Nanobody designs against an ArsR/SmtB family transcription factor

The target is an ArsR/SmtB family transcription factor from Saccharopolyspora.

Target sequence: MQVLKALGDPTRLDMLSRMASRDEYPCTTLEHELPVGKSTISYHVKILSQAGLVSVSKKGRFYFYTLHRDIIEFYTPGLLGRLTSEAQVTEP

Starting nanobody, numbered sequentially along the chain: QVQLVESGGGLVQVGGSLRLSCVVSGSVSSSNSAGWYRQAPGKRREMVADIFTSGNLYYAGSVKGRFTISRDNAKKTSYLQMNNVKPEDTGVYYCRLYLSNGYWGQGTQVTVSS

All structures and outcomes here are computed, with each effect judged from a predicted interface and none measured.

1. What does D50→Q + Y58→H do to the starting nanobody, the first template? It is strongly disfavored by the calculation, which finds no reliable binding position. In the template, D50 forms a salt bridge with target R69, while Y58 hydrogen-bonds to target E73 and the G78 backbone. Losing either the charge or tyrosine's reach could be responsible.

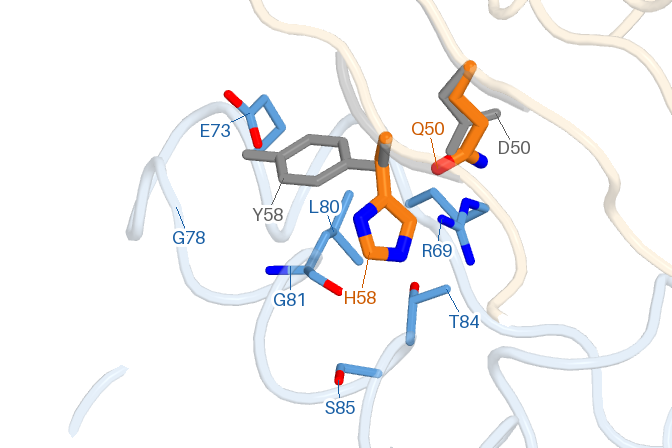
D50→Q + Y58→H overlaid on the template pose near target R69, E73 and G78, with old side chains gray, new ones orange and target residues blue. Each close-up shows one of several predicted models, with close polar atoms joined by dashes; only those that persist from model to model count as bonds in the text.

2. How does L99→I in CDR3 fare? Predicted affinity is about the same, and the template stays. Neither side chain keeps in contact with the target, which probably explains the indifference.

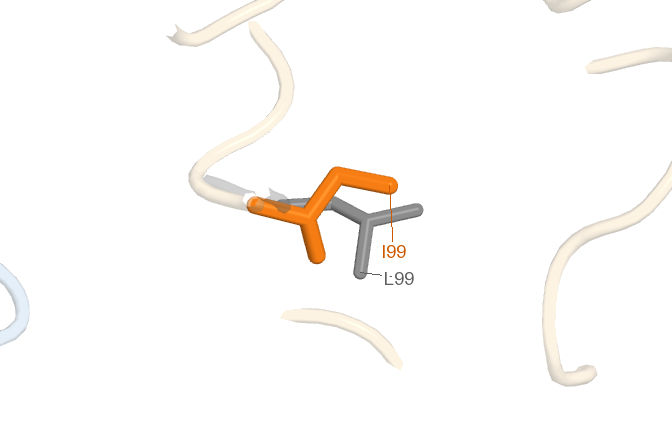
L99→I, with no target residue close enough to draw.

3. What comes of L57→I + R96→K? The pair is predicted to strengthen binding and becomes the template. Position 57 makes no lasting contact before or after, and both basic residues at 96 only graze target D23. The contacts neither explain the gain nor single out a replacement.

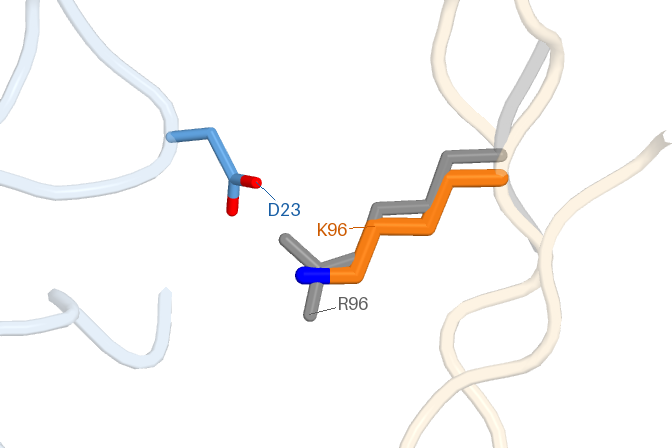
R96→K beside target D23.

4. And F52→L + Y58→D, both in CDR2? This design is expected to be a much weaker binder, with no dependable placement. It removes two rings, including F52, which lies against target R69, D70, E73 and L80. It also puts an acid where target E73 may repel it.

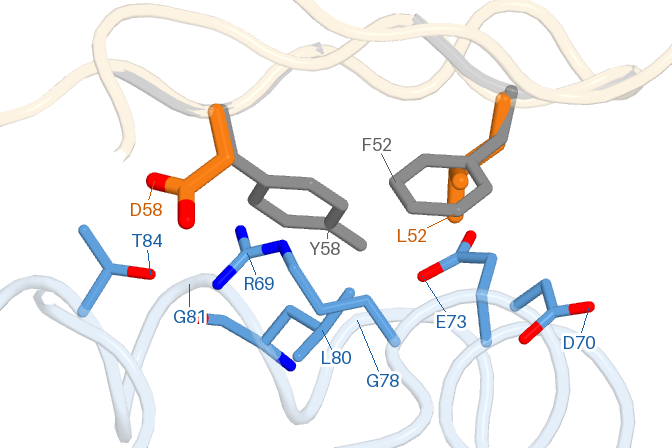
F52→L + Y58→D overlaid on the template pose near target R69, D70, E73 and L80.

5. What happens with F52→W? Predicted affinity hardly moves, so F52 stays. Tryptophan meets the same four target residues, suggesting that the site has room for a larger ring but gains little from it.

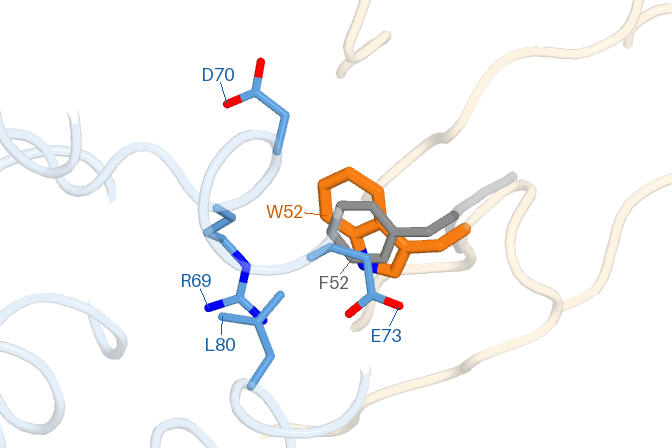
F52→W among target R69, D70, E73 and L80.

6. How does D50→Y + Y59→R compare? It is predicted to weaken binding sharply, and the complex cannot be modelled with confidence. Y59 only brushes target T84, so losing the salt bridge from D50 to target R69 is the likelier cause, though this design cannot separate the two.

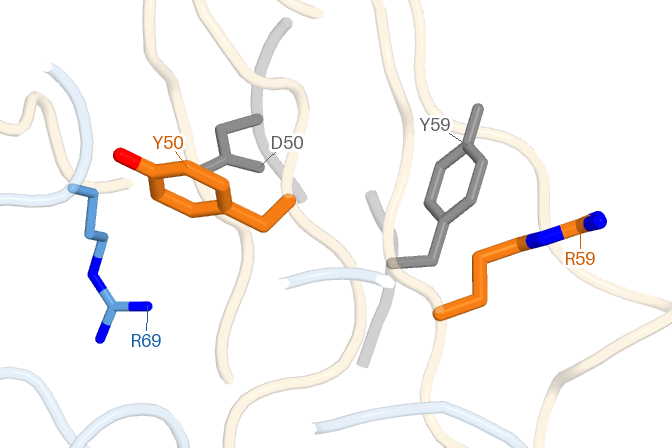
D50→Y + Y59→R with target R69.

7. What is the effect of S54→Y + N56→Y? Predicted affinity is far lower, and no reliable arrangement emerges. Both original CDR2 residues hydrogen-bond to target E73. Tyrosine can donate a hydrogen bond too, but two long rings probably cannot fit where these short side chains do.

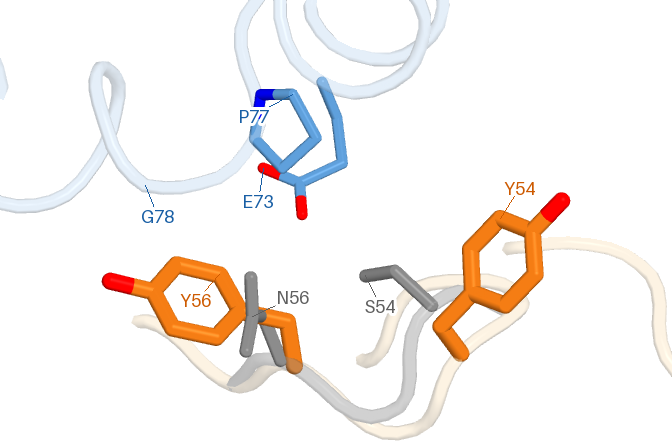
S54→Y + N56→Y overlaid on the template pose near target E73, P77 and G78.

8. What about S54→Y + Y59→N? The calculation disfavors it. Y54 loses serine's hydrogen bond to target E73, while position 59 still just skims target T84. The lost bond is a plausible cause, and a new salt bridge from binder K96 to target D23 evidently does not compensate.

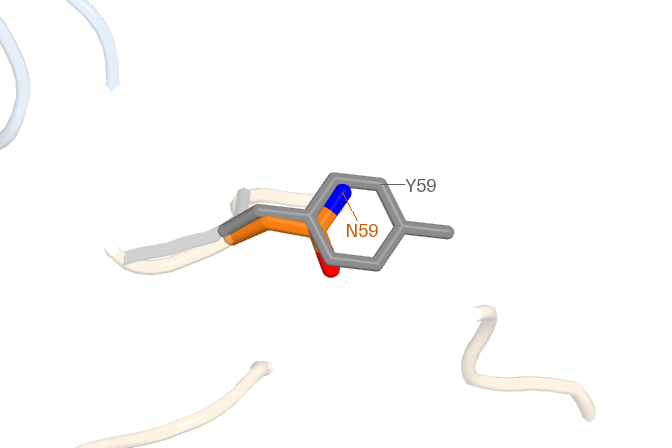
Y59→N, with no target residue close enough to draw.

9. Where does N56→V + K96→N lead? It is expected to be a far weaker binder. Valine's side chain cannot hydrogen-bond to target E73, and binder S54 loses its bond to that glutamate as well. N96 gives up a faint contact with target D23. The disruption around E73 looks more important, but neither replacement is isolated.

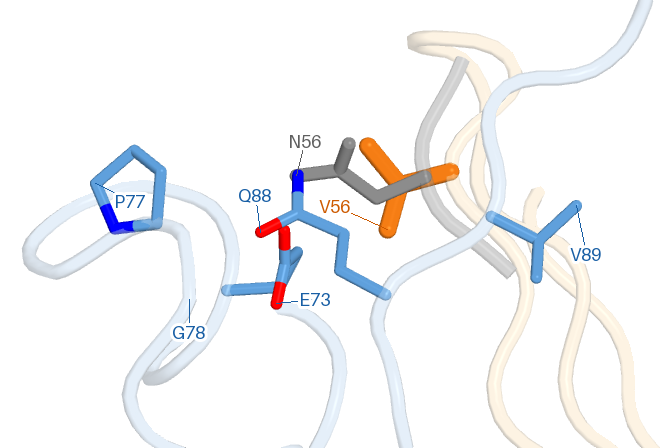
N56→V near target E73, P77 and G78.

10. What does D50→Y do alone? It is predicted to weaken binding greatly, leaving no trustworthy pose. This replacement is therefore enough to account for design 6. A bulky neutral ring seems a poor substitute for the small acid that pairs with target R69.

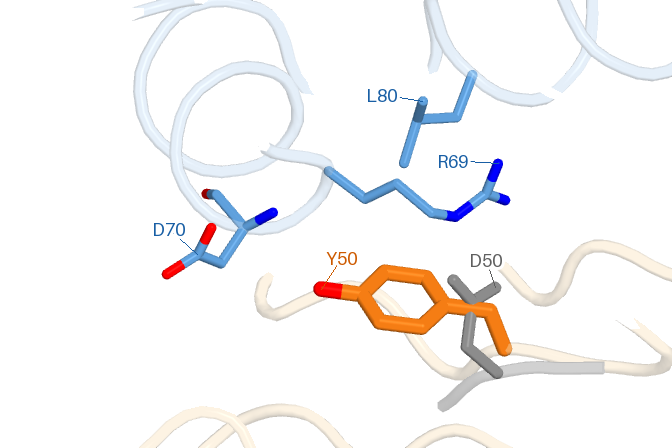
D50→Y overlaid on the template pose near target R69, D70 and L80.

11. How does G55→R in CDR2 turn out? It is favored by the calculation and becomes the template. Glycine makes no steady contact, whereas R55 hydrogen-bonds to the backbone of target E91 and P92, including a main-chain pairing with E91. Binder I51 now touches E91, and binder I57 pairs its backbone with target V89. The target's C-terminal tail appears to settle along CDR2 as a strand, perhaps drawn by arginine's positive charge.

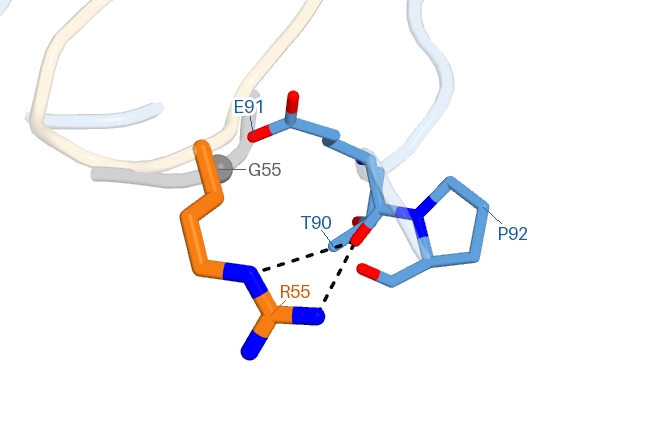
G55→R beside target T90, E91 and P92.

12. What follows from F52→Y? Predicted affinity is essentially unchanged, and the template stands. The ring keeps its four contacts and gains a hydrogen bond to target R69, while binder Y98 loses touch with R69. These changes may cancel.

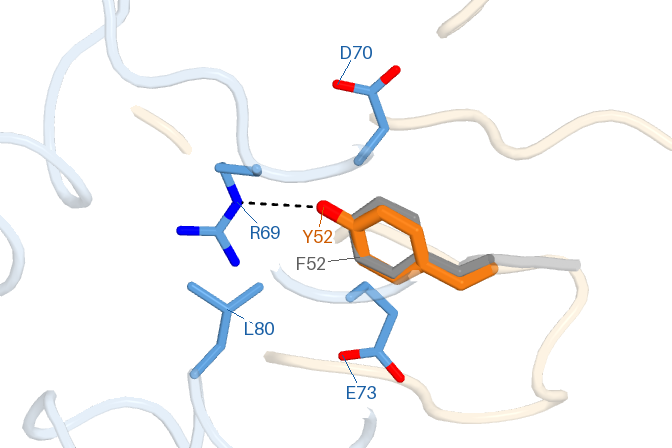
F52→Y among target R69, D70, E73 and L80.

13. What does R55→Y bring? It is heavily disfavored by the calculation. Tyrosine only grazes target P92, and the hydrogen bonds from position 55 to the tail disappear. Further away, binder R45 loses its salt bridge to target D23, although binder K96 gains one. Since glycine also lacks the tail bonds, size alone seems insufficient, and arginine's charge or flexibility may matter.

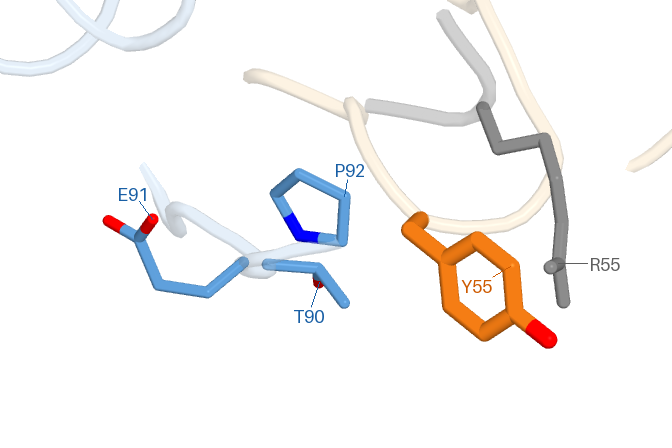
R55→Y beside target T90, E91 and P92.

14. How is I57→W received? Predicted affinity is much lower, with no credible placement on the target. In this template, I57 pairs its backbone with target V89 and rests against V89 and E91. Tryptophan may be too large to let the strands lie together.

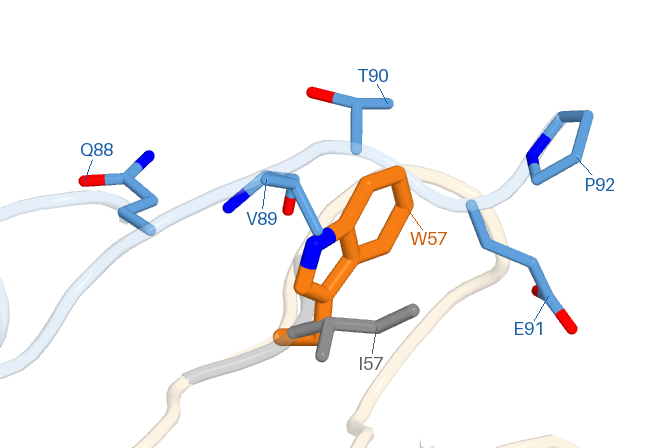
I57→W overlaid on the template pose near target V89 and E91.

15. What does F52→L do by itself? It is predicted to weaken binding severely. Leucine touches only target E73, giving up R69, D70 and L80. The nanobody shifts, and binder R45 loses its salt bridge with target D23. Given that tryptophan and tyrosine are tolerated, the site appears to need a broad aromatic face.

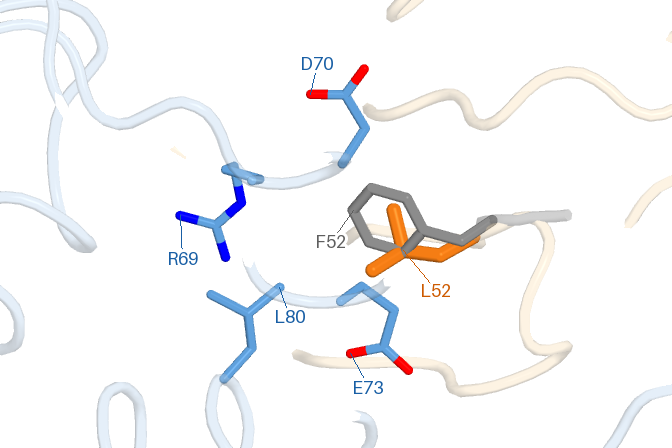
F52→L with target R69, D70, E73 and L80.

16. What is the result of I57→T? This design is expected to be a weaker binder. Threonine holds neither the backbone bond to target V89 nor the contacts with V89 and E91, and binder I51 also parts from E91. It is branched like isoleucine, but may offer too little nonpolar surface to hold the tail.

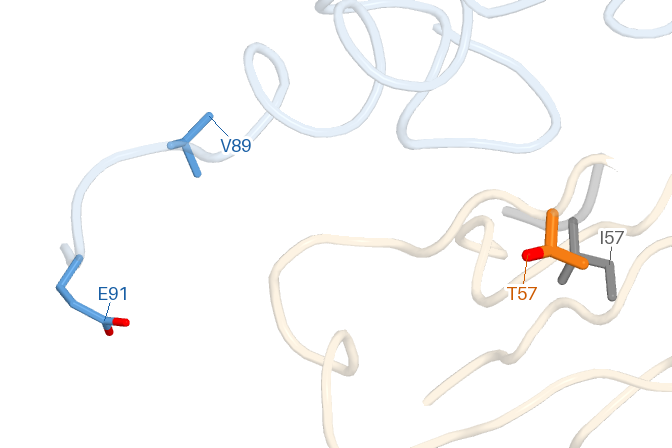
I57→T near target V89 and E91.

17. How does F52→W + Y59→W perform? Predicted affinity is far lower. W52 keeps the usual four contacts, while W59 touches target A87 without the backbone hydrogen bond that Y59 makes in this template. F52→W was neutral on an earlier template, so suspicion falls on position 59, though W59 is not tested alone.

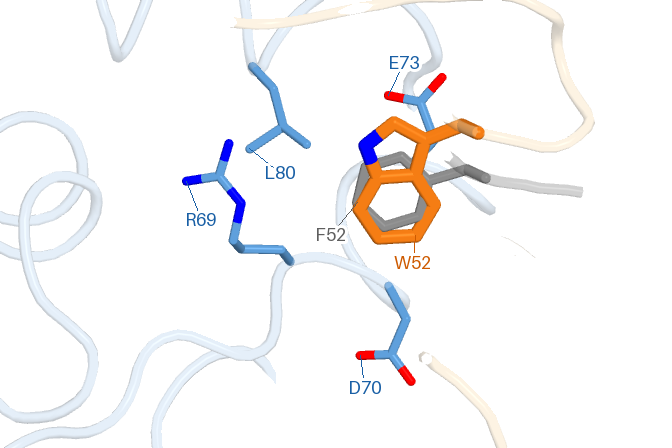
F52→W among target R69, D70, E73 and L80.

18. What does Y58→L change? It is disfavored by the calculation. Leucine still meets target L80 and G81, but loses contact with Q88 and the hydrogen bonds to E73 and the G78 backbone. Binder F52 also slips off L80. Nonpolar contact alone apparently cannot replace tyrosine's ring and hydroxyl.

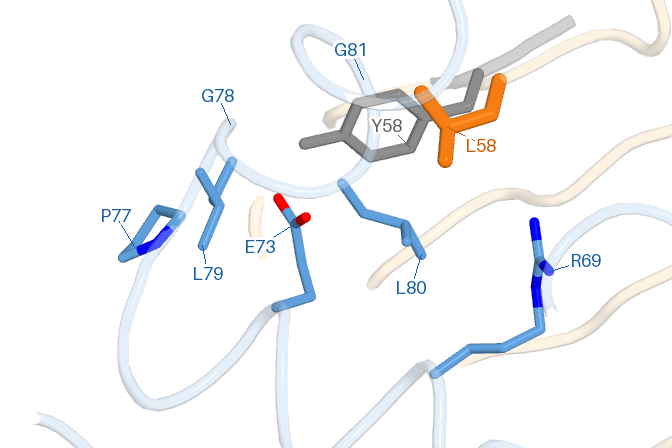
Y58→L near target E73, G78, L80 and G81.

The best overall is design 11, which carries G55→R + L57→I + R96→K. Its interface is modelled with confidence, and it is expected to be a much stronger binder than the starting nanobody.

Final sequence: QVQLVESGGGLVQVGGSLRLSCVVSGSVSSSNSAGWYRQAPGKRREMVADIFTSRNIYYAGSVKGRFTISRDNAKKTSYLQMNNVKPEDTGVYYCKLYLSNGYWGQGTQVTVSS

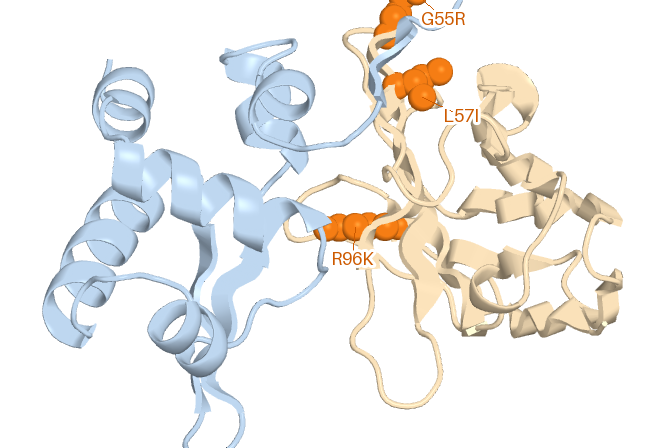
The whole final complex, with the target pale blue, the binder pale orange and the side chains that differ from the start as orange spheres.

Against this target, the predictions favor an interface centered on CDR2. The target's helical patch at R69, D70, E73 and L80 suits a small acid at binder position 50 and an aromatic ring at 52, whether F, Y or W. Target E73 is best served by short hydrogen-bond donors at binder positions 54 and 56, together with tyrosine at 58.

Along the target's tail, the predictions favor binder R55, I57 and Y59, whose backbones pair with target E91, V89 and A87 respectively. Binder R71 adds a salt bridge to target E91, and framework residues Y37, R45 and W104 surround target D23, although none of these four is tested by replacement.

The calculation argues against tyrosine at binder positions 50 or 55, leucine at 52 or 58, and tryptophan or threonine at 57. On the weaker evidence of paired replacements, it also discourages bulky or nonpolar residues at 54 and 56, and tryptophan at 59.